Interviewer: The target is a tyrosine-type recombinase/integrase from Enterobacteriaceae, an enzyme of the family that cuts and rejoins DNA. The stretch modelled here may be just one domain of it: TGYTGSVITKTATQIIMLTGVRTQELRFACWEDIDFDKKLWEIPAEAMKMKRPHIVPLPDQVIALFKQLEPISKHHPLVFIGRNDPRKPISKESIN

Interviewer: The starting design is an antibody Fv, a heavy and a light variable domain: VH: QVQLQQSGAELVRPGTSVKISCKASGYIPKYNSIGWVKQRPGHGLEWIGDIIPSIGITNYNEKFKGKATLTADTSSSTAYMQLSSLTSEDSAVYFCATYLTRQNYWGQGTTLTVSS VL: DIQMTQSSSSFSVSLGDRTTITCKASEDLLYGLAWFQQKPGNAPRLLISGASNLQTGVPSRFSGSGSGKDYTLSITSLQTEDVATYYCQQKANKPRTFGGGTKLEIK

Interviewer: What does the site on the target look like?

Designer: It is strongly acidic, with a greasy edge. The target's Glu32, Asp33, Asp35, Asp37, Glu42 and Glu46 supply negative charge, Lys38 sits among them as a positive exception, and Leu40, Pro53, Ile55 and Pro57 form a nonpolar stretch. I write H: for the binder's heavy chain and L: for its light chain, and residues without a prefix are the target's. Numbers simply count along each chain.

Interviewer: And how does the starting design sit on it?

Designer: In the model, H:Tyr27, H:Pro29 and H:Tyr31 cover the nonpolar stretch. H:Arg102 forms salt bridges with Glu32, Asp33 and Glu46, while H:Asp50 pairs with Lys38. On the light chain, L:Lys94 and L:Arg96 face Asp37 and Asp35. All of this is computed, poses and verdicts alike; nobody has measured binding.

Interviewer: The first candidate has three replacements: tyrosine in place of H:Asn32, valine in place of H:Leu100 and glutamine in place of L:Leu30. Is it likely to hurt the interaction with the target?

Designer: Yes, the prediction is that it hurts badly, so the starting design stays the best design so far. There, H:Leu100 lies against Glu42, L:Leu30 rests on Lys74, and H:Asn32 only grazes Ile55. The candidate has no dependable modelled pose, so its new contacts can't be read. Valine's smaller side chain may cover Glu42 less well, but three replacements arrive together and none can be singled out.

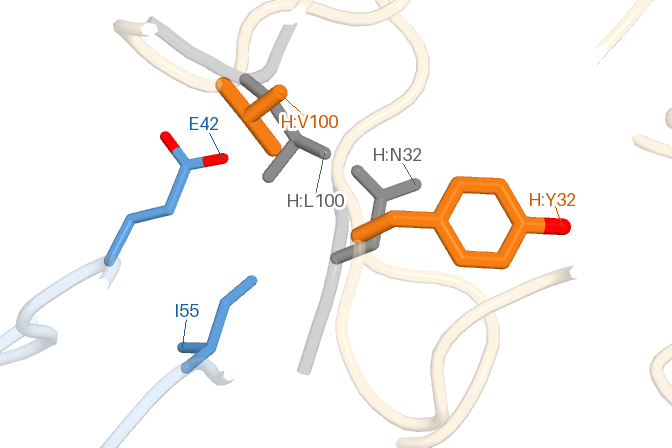
Valine in place of H:Leu100 and tyrosine in place of H:Asn32, near target residues Glu42 and Ile55; old side chains are gray, new ones orange and the target's residues blue. Each close-up shows one of several predicted models, with close polar atoms joined by dashes; some don't hold up in repeat predictions, and the text doesn't count them.

Interviewer: Next come methionine in place of H:Pro29, valine in place of H:Tyr31 and arginine in place of L:Ser49. Is this candidate better, worse or the same as the best design so far?

Designer: Much worse, by prediction, and it is dropped. H:Pro29 lies on Pro53 and Ile55, H:Tyr31 covers Leu40, Ile55 and Pro57, and L:Ser49 hydrogen-bonds to Glu32. None of these contacts can be traced in the candidate, whose placement is unreliable. One plausible factor is that valine gives up the broad aromatic ring of H:Tyr31, though the trial doesn't separate the three.

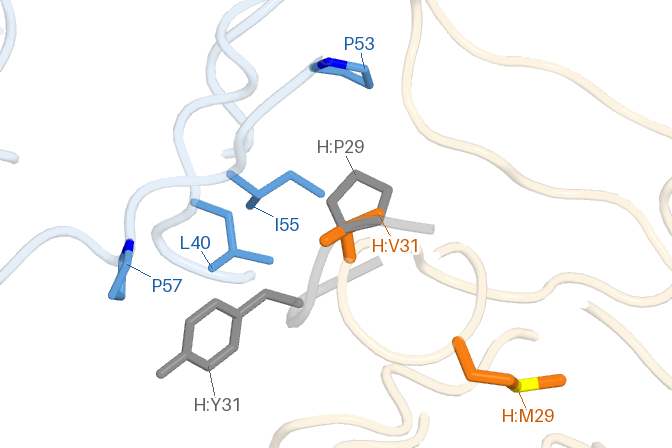
Valine in place of H:Tyr31 and methionine in place of H:Pro29, laid onto the earlier design's pose, with target residues Leu40, Pro53, Ile55 and Pro57.

Interviewer: Now valine in place of H:Ile52, glycine in place of L:Leu30 and tyrosine in place of L:Gly32. Is this candidate a poorer binder than the best design so far?

Designer: No, it is predicted to be a better one, and all three replacements carry forward. H:Val52 still rests on Lys38, as isoleucine did. L:Gly30 loses the contact with Lys74. L:Tyr32, where glycine had no steady contact, now lies against Trp31 and Glu32, and its side chain hydrogen-bonds to the backbone of Trp31 and Ile34. Elsewhere H:Thr101 gains packing on Glu42, while H:Ser33 loses its hydrogen bond to Lys38. The new aromatic, polar side chain is a likely contributor, but the three aren't tested apart.

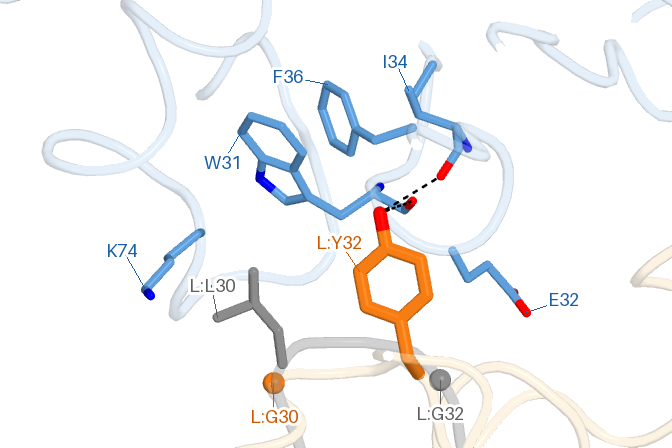
Tyrosine in place of L:Gly32 and glycine in place of L:Leu30, with target residues Trp31, Glu32, Ile34, Phe36 and Lys74.

Interviewer: Glutamate in place of L:Lys94 reverses a charge in the third light-chain loop. Is it likely to hurt the interaction?

Designer: No, it is predicted to help, and it joins the best design so far. In that design L:Lys94 has only slight contact with Asp37. L:Glu94 forms a salt bridge with Lys38, packs on Asp37 and hydrogen-bonds to it through its own backbone. The cost is a negative charge close to Asp37's. The likeliest reason for the gain is the new pairing of opposite charges with Lys38.

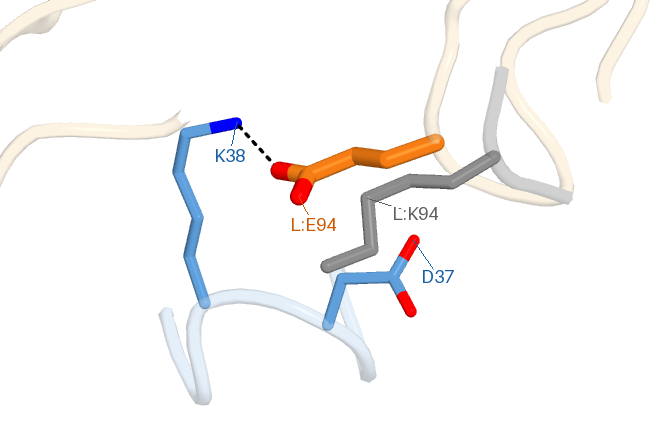
Glutamate in place of L:Lys94, with target residues Asp37 and Lys38.

Interviewer: Right beside it, take lysine in place of L:Asn93. Better, worse or the same?

Designer: About the same, according to the prediction, so asparagine stays. Both side chains merely graze Asp37, which may be why so little changes, even though lysine's charge is opposite to aspartate's. Around it, L:Arg96 loses its salt bridge with Asp37, and L:Glu94 comes close to the like charge of Asp35.

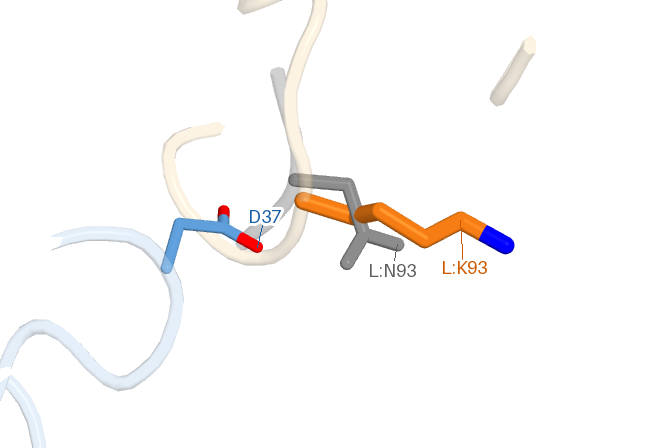
Lysine in place of L:Asn93, with target residue Asp37.

Interviewer: Glycine in place of H:Leu100 is tried alone, in the third heavy-chain loop. Is the candidate a poorer binder than the best design so far?

Designer: Yes, a far poorer one by prediction, and leucine stays. H:Leu100 packs on Glu42, and the glycine candidate gives no trustworthy pose to compare. Glycine has no side chain to make that contact, which probably matters here.

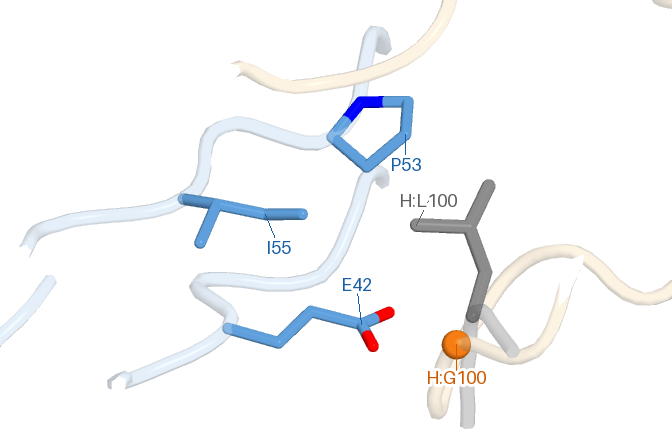
Glycine in place of H:Leu100, laid onto the earlier design's pose, with target residues Glu42, Pro53 and Ile55.

Interviewer: What about leucine in place of H:Ile57, in the second heavy-chain loop? Is it likely to hurt the interaction?

Designer: No, the predicted interaction stays about the same, and the replacement isn't kept. H:Ile57 has no lasting contact with the target, whereas H:Leu57 rests on Lys38, as does H:Val52 in this model. Leucine and isoleucine are equally greasy and alike in size, so a small effect is unsurprising.

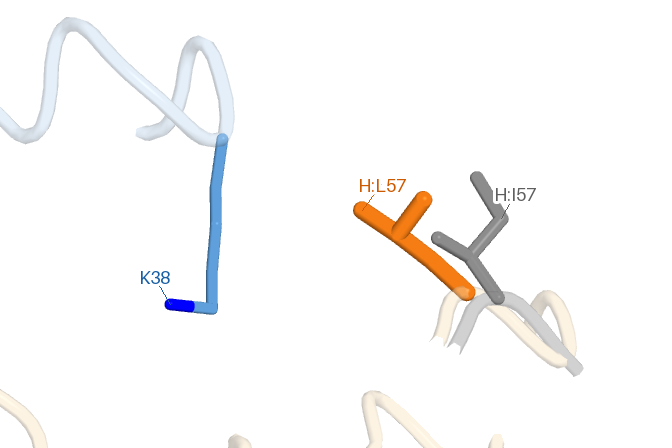
Leucine in place of H:Ile57, with target residue Lys38.

Interviewer: The same H:Ile57 replacement returns with glutamine in place of H:Asn104 and tyrosine in place of L:Ala92. Better, worse or the same?

Designer: The same, near enough, in the prediction; the best design so far stands. H:Leu57 again rests on Lys38, and H:Asp50 now packs there too. Position H:104 has no steady target contact before or after. L:Ala92 only brushes Asp37, while L:Tyr92 lies on Lys74. That extra aromatic contact brings no visible gain in this combination.

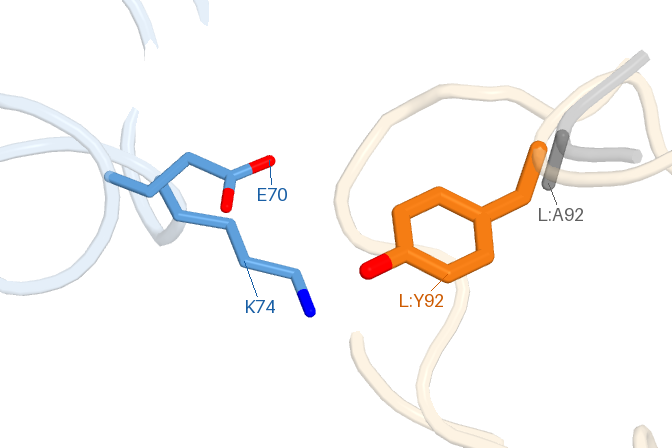
Tyrosine in place of L:Ala92, with target residues Glu70 and Lys74.

Interviewer: Now glycine in place of H:Leu100, histidine in place of L:Lys91 and tyrosine in place of L:Ala92. Is this candidate a poorer binder?

Designer: Yes, it is predicted to be much poorer, and nothing carries forward. H:Leu100's packing on Glu42 is the only substantial contact at these positions beforehand, and the candidate's own pose is too uncertain to interpret. The glycine is enough to expect a large loss, since it does as badly alone. What the histidine adds can't be told from this trial.

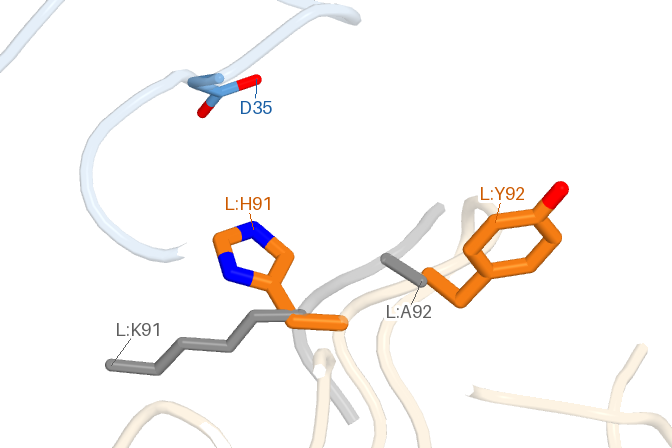
Tyrosine in place of L:Ala92 and histidine in place of L:Lys91, laid onto the earlier design's pose, with target residue Asp35.

Interviewer: Leucine in place of H:Ile55 is another swap in the second heavy-chain loop. Is it likely to hurt?

Designer: No, the predicted binding is about the same, and isoleucine stays. Neither side chain holds a steady contact with the target, which fits the flat result. The one shift is H:Val52 packing on Lys38.

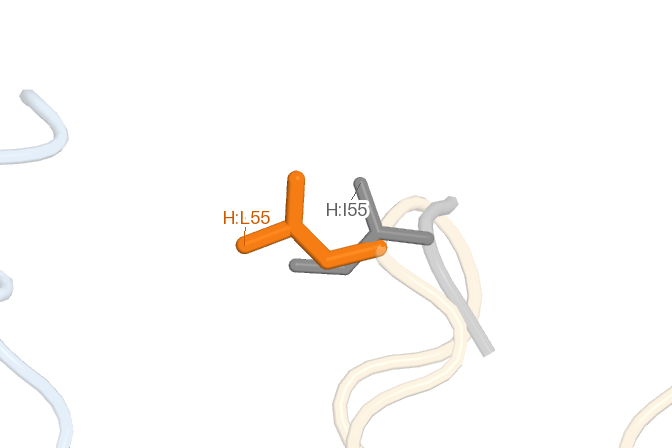
Leucine in place of H:Ile55, with no target residue close enough to be drawn.

Interviewer: Histidine in place of L:Lys91 now stands alone. Is the candidate better, worse or the same?

Designer: Far worse, on the prediction, so lysine stays. The contacts don't explain it: L:Lys91 has no steady contact with the target, and the histidine candidate lacks a pose firm enough to examine.

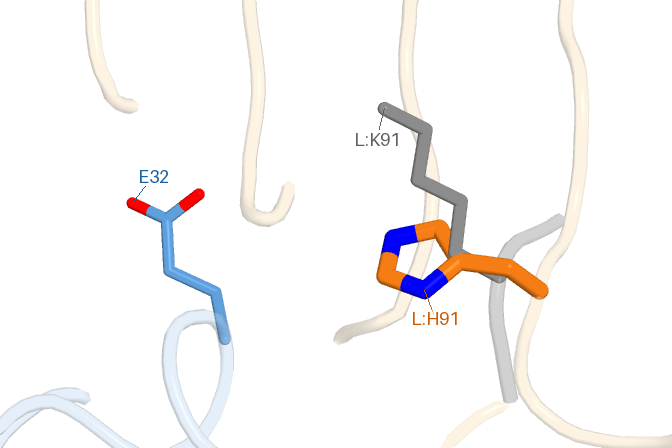
Histidine in place of L:Lys91, laid onto the earlier design's pose, with target residue Glu32.

Interviewer: Next, leucine in place of H:Ile55, glycine in place of H:Leu100 and histidine in place of L:Lys91. Is this candidate a poorer binder?

Designer: Yes, far poorer by prediction, and it is set aside. Only H:Leu100 touches the target steadily beforehand, through Glu42, and once more no reliable arrangement emerges afterwards. The glycine and the histidine each bring a large predicted loss alone, while the H:Ile55 replacement is neutral alone, so the result is in keeping with its parts.

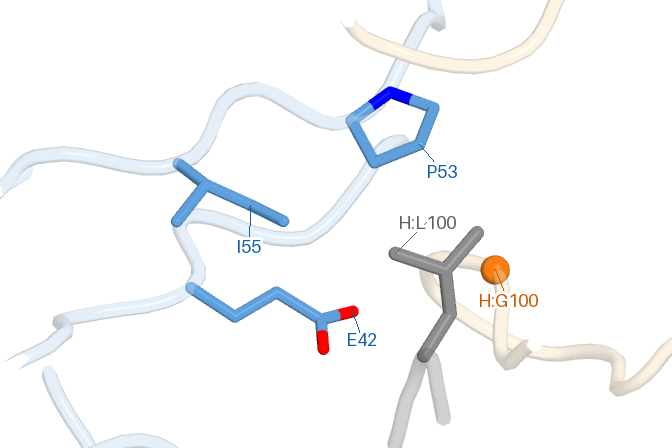
Glycine in place of H:Leu100, laid onto the earlier design's pose, with target residues Glu42, Pro53 and Ile55.

Interviewer: Phenylalanine in place of H:Gln103 puts an aromatic ring in the third heavy-chain loop. Is it likely to hurt the interaction?

Designer: No, it is predicted to leave binding about the same, and glutamine stays. H:Gln103 makes only light contact with Ala45 and Pro53. H:Phe103 packs on Pro53, and its backbone hydrogen-bonds to Glu42. Meanwhile L:Arg96 loses its salt bridge with Asp37, which may offset the added nonpolar contact.

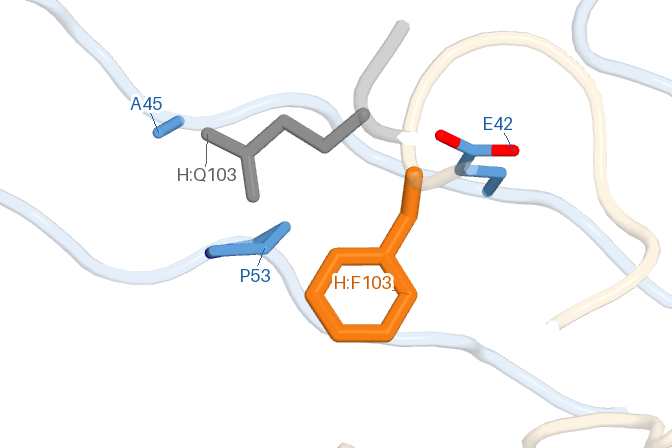
Phenylalanine in place of H:Gln103, with target residues Glu42, Ala45 and Pro53.

Interviewer: Then glycine in place of H:Leu100, valine in place of L:Leu29 and tyrosine in place of L:Ala92. Better, worse or the same?

Designer: Worse, by prediction, though not as drastically as glycine alone, and the best design so far stays. H:Gly100 keeps only a trace of leucine's contact with Glu42. L:29 has no steady contact either way, and L:Tyr92 just grazes Asp37 and Glu70. The missing leucine side chain is again the likeliest cause.

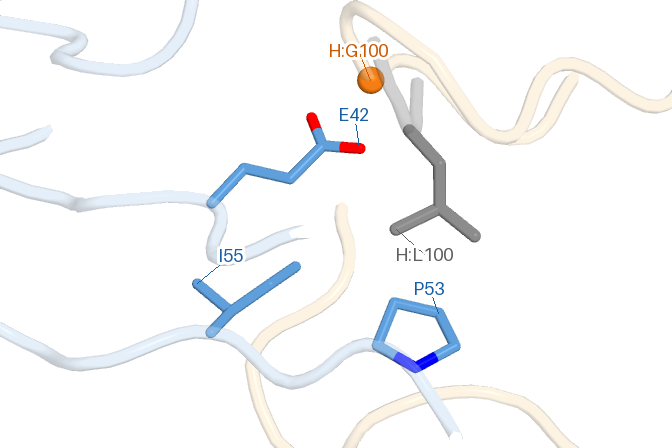
Glycine in place of H:Leu100, with target residues Glu42, Pro53 and Ile55.

Interviewer: Proline in place of H:Thr101 removes a hydroxyl facing the acidic patch. Is the candidate a poorer binder?

Designer: No, it is predicted to be roughly equivalent, and threonine stays. H:Thr101 hydrogen-bonds to Asp33 and Glu42, with a further backbone hydrogen bond to Glu42, and packs on Glu42. H:Pro101 keeps only the packing, which may be the part that counts. H:Pro29 also loses its packing on Pro53, and H:Leu100 its packing on Glu42, so that last contact can't be the whole story of the glycine results.

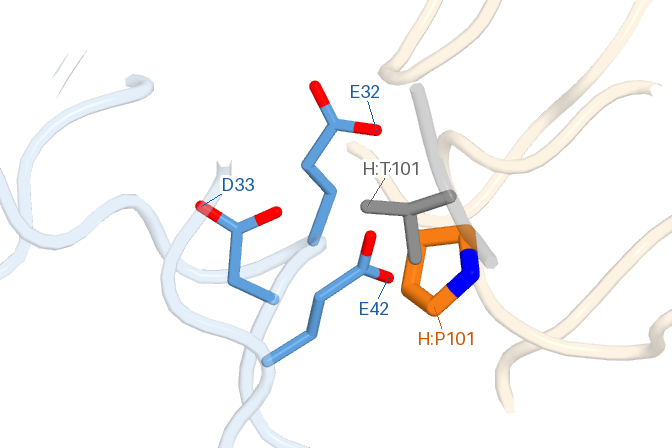
Proline in place of H:Thr101, with target residues Glu32, Asp33 and Glu42.

Interviewer: Last, arginine in place of H:Thr101, asparagine in place of H:Arg102 and aspartate in place of L:Glu94. Is this likely to hurt?

Designer: Yes, severely, according to the prediction, and the best design so far is unchanged. Beforehand, H:Arg102 forms salt bridges with Glu32, Asp33 and Glu46, and L:Glu94 forms one with Lys38. The candidate's pose is too poorly defined to show what survives. Asparagine carries no charge to replace arginine's, a plausible reason, but the three replacements aren't separated.

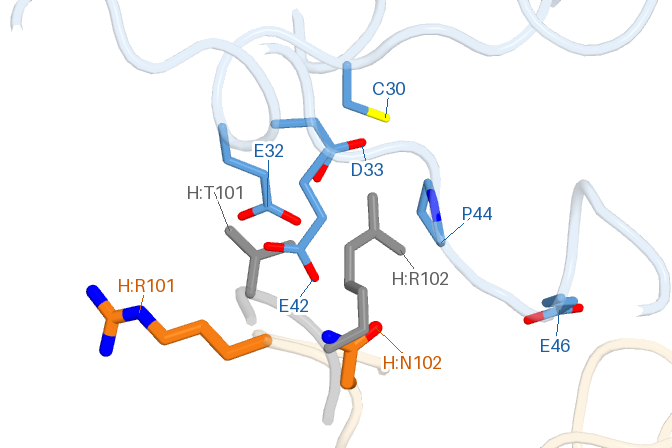
Asparagine in place of H:Arg102 and arginine in place of H:Thr101, with target residues Cys30, Glu32, Asp33, Glu42, Pro44 and Glu46.

Interviewer: So which design comes out on top?

Designer: The one with valine at H:52, glycine at L:30, tyrosine at L:32 and glutamate at L:94. It is predicted to bind far better than the start, with moderate confidence in its modelled interface: VH: QVQLQQSGAELVRPGTSVKISCKASGYIPKYNSIGWVKQRPGHGLEWIGDIVPSIGITNYNEKFKGKATLTADTSSSTAYMQLSSLTSEDSAVYFCATYLTRQNYWGQGTTLTVSS VL: DIQMTQSSSSFSVSLGDRTTITCKASEDLGYYLAWFQQKPGNAPRLLISGASNLQTGVPSRFSGSGSGKDYTLSITSLQTEDVATYYCQQKANEPRTFGGGTKLEIK

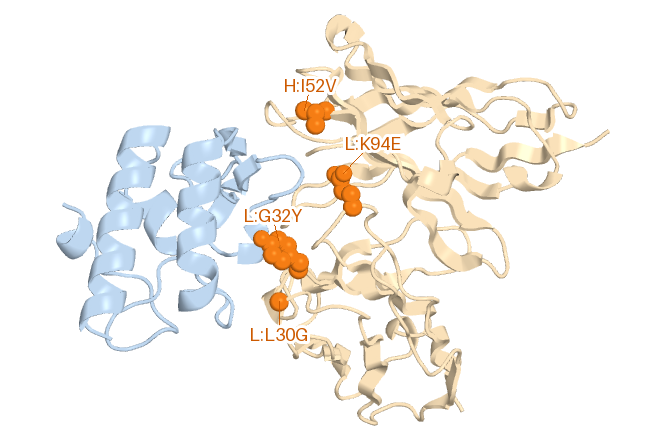
The whole final complex, target pale blue and binder pale orange, with the side chains that differ from the start as orange spheres.

Interviewer: What does this target want from a binder?

Designer: The predictions favor matching its charges and covering its greasy edge. Against the acidic patch, keep arginine at H:102, where the only alternative tried, asparagine, fails in a mixed candidate. L:Arg96, never replaced, faces Asp35 and Asp37. Near Lys38, they favor acids: H:Asp50, also never replaced, and glutamate at L:94, the clearest single gain.

Against Pro53, Ile55 and Pro57, keep H:Tyr27, H:Pro29 and H:Tyr31; the last two are challenged only together, in a losing candidate. At H:100, favor leucine: glycine loses every time, and valine loses in a mixed candidate. Tyrosine at L:32 looks promising beside Trp31 and Glu32, though its gain is shared with two other replacements.

Avoid histidine at L:91, even though the contacts don't say why. Expect little from swapping leucine for isoleucine at H:55 or H:57, from lysine at L:93 or from phenylalanine at H:103. And don't simply count contacts: proline at H:101 gives up several hydrogen bonds with no clear predicted loss.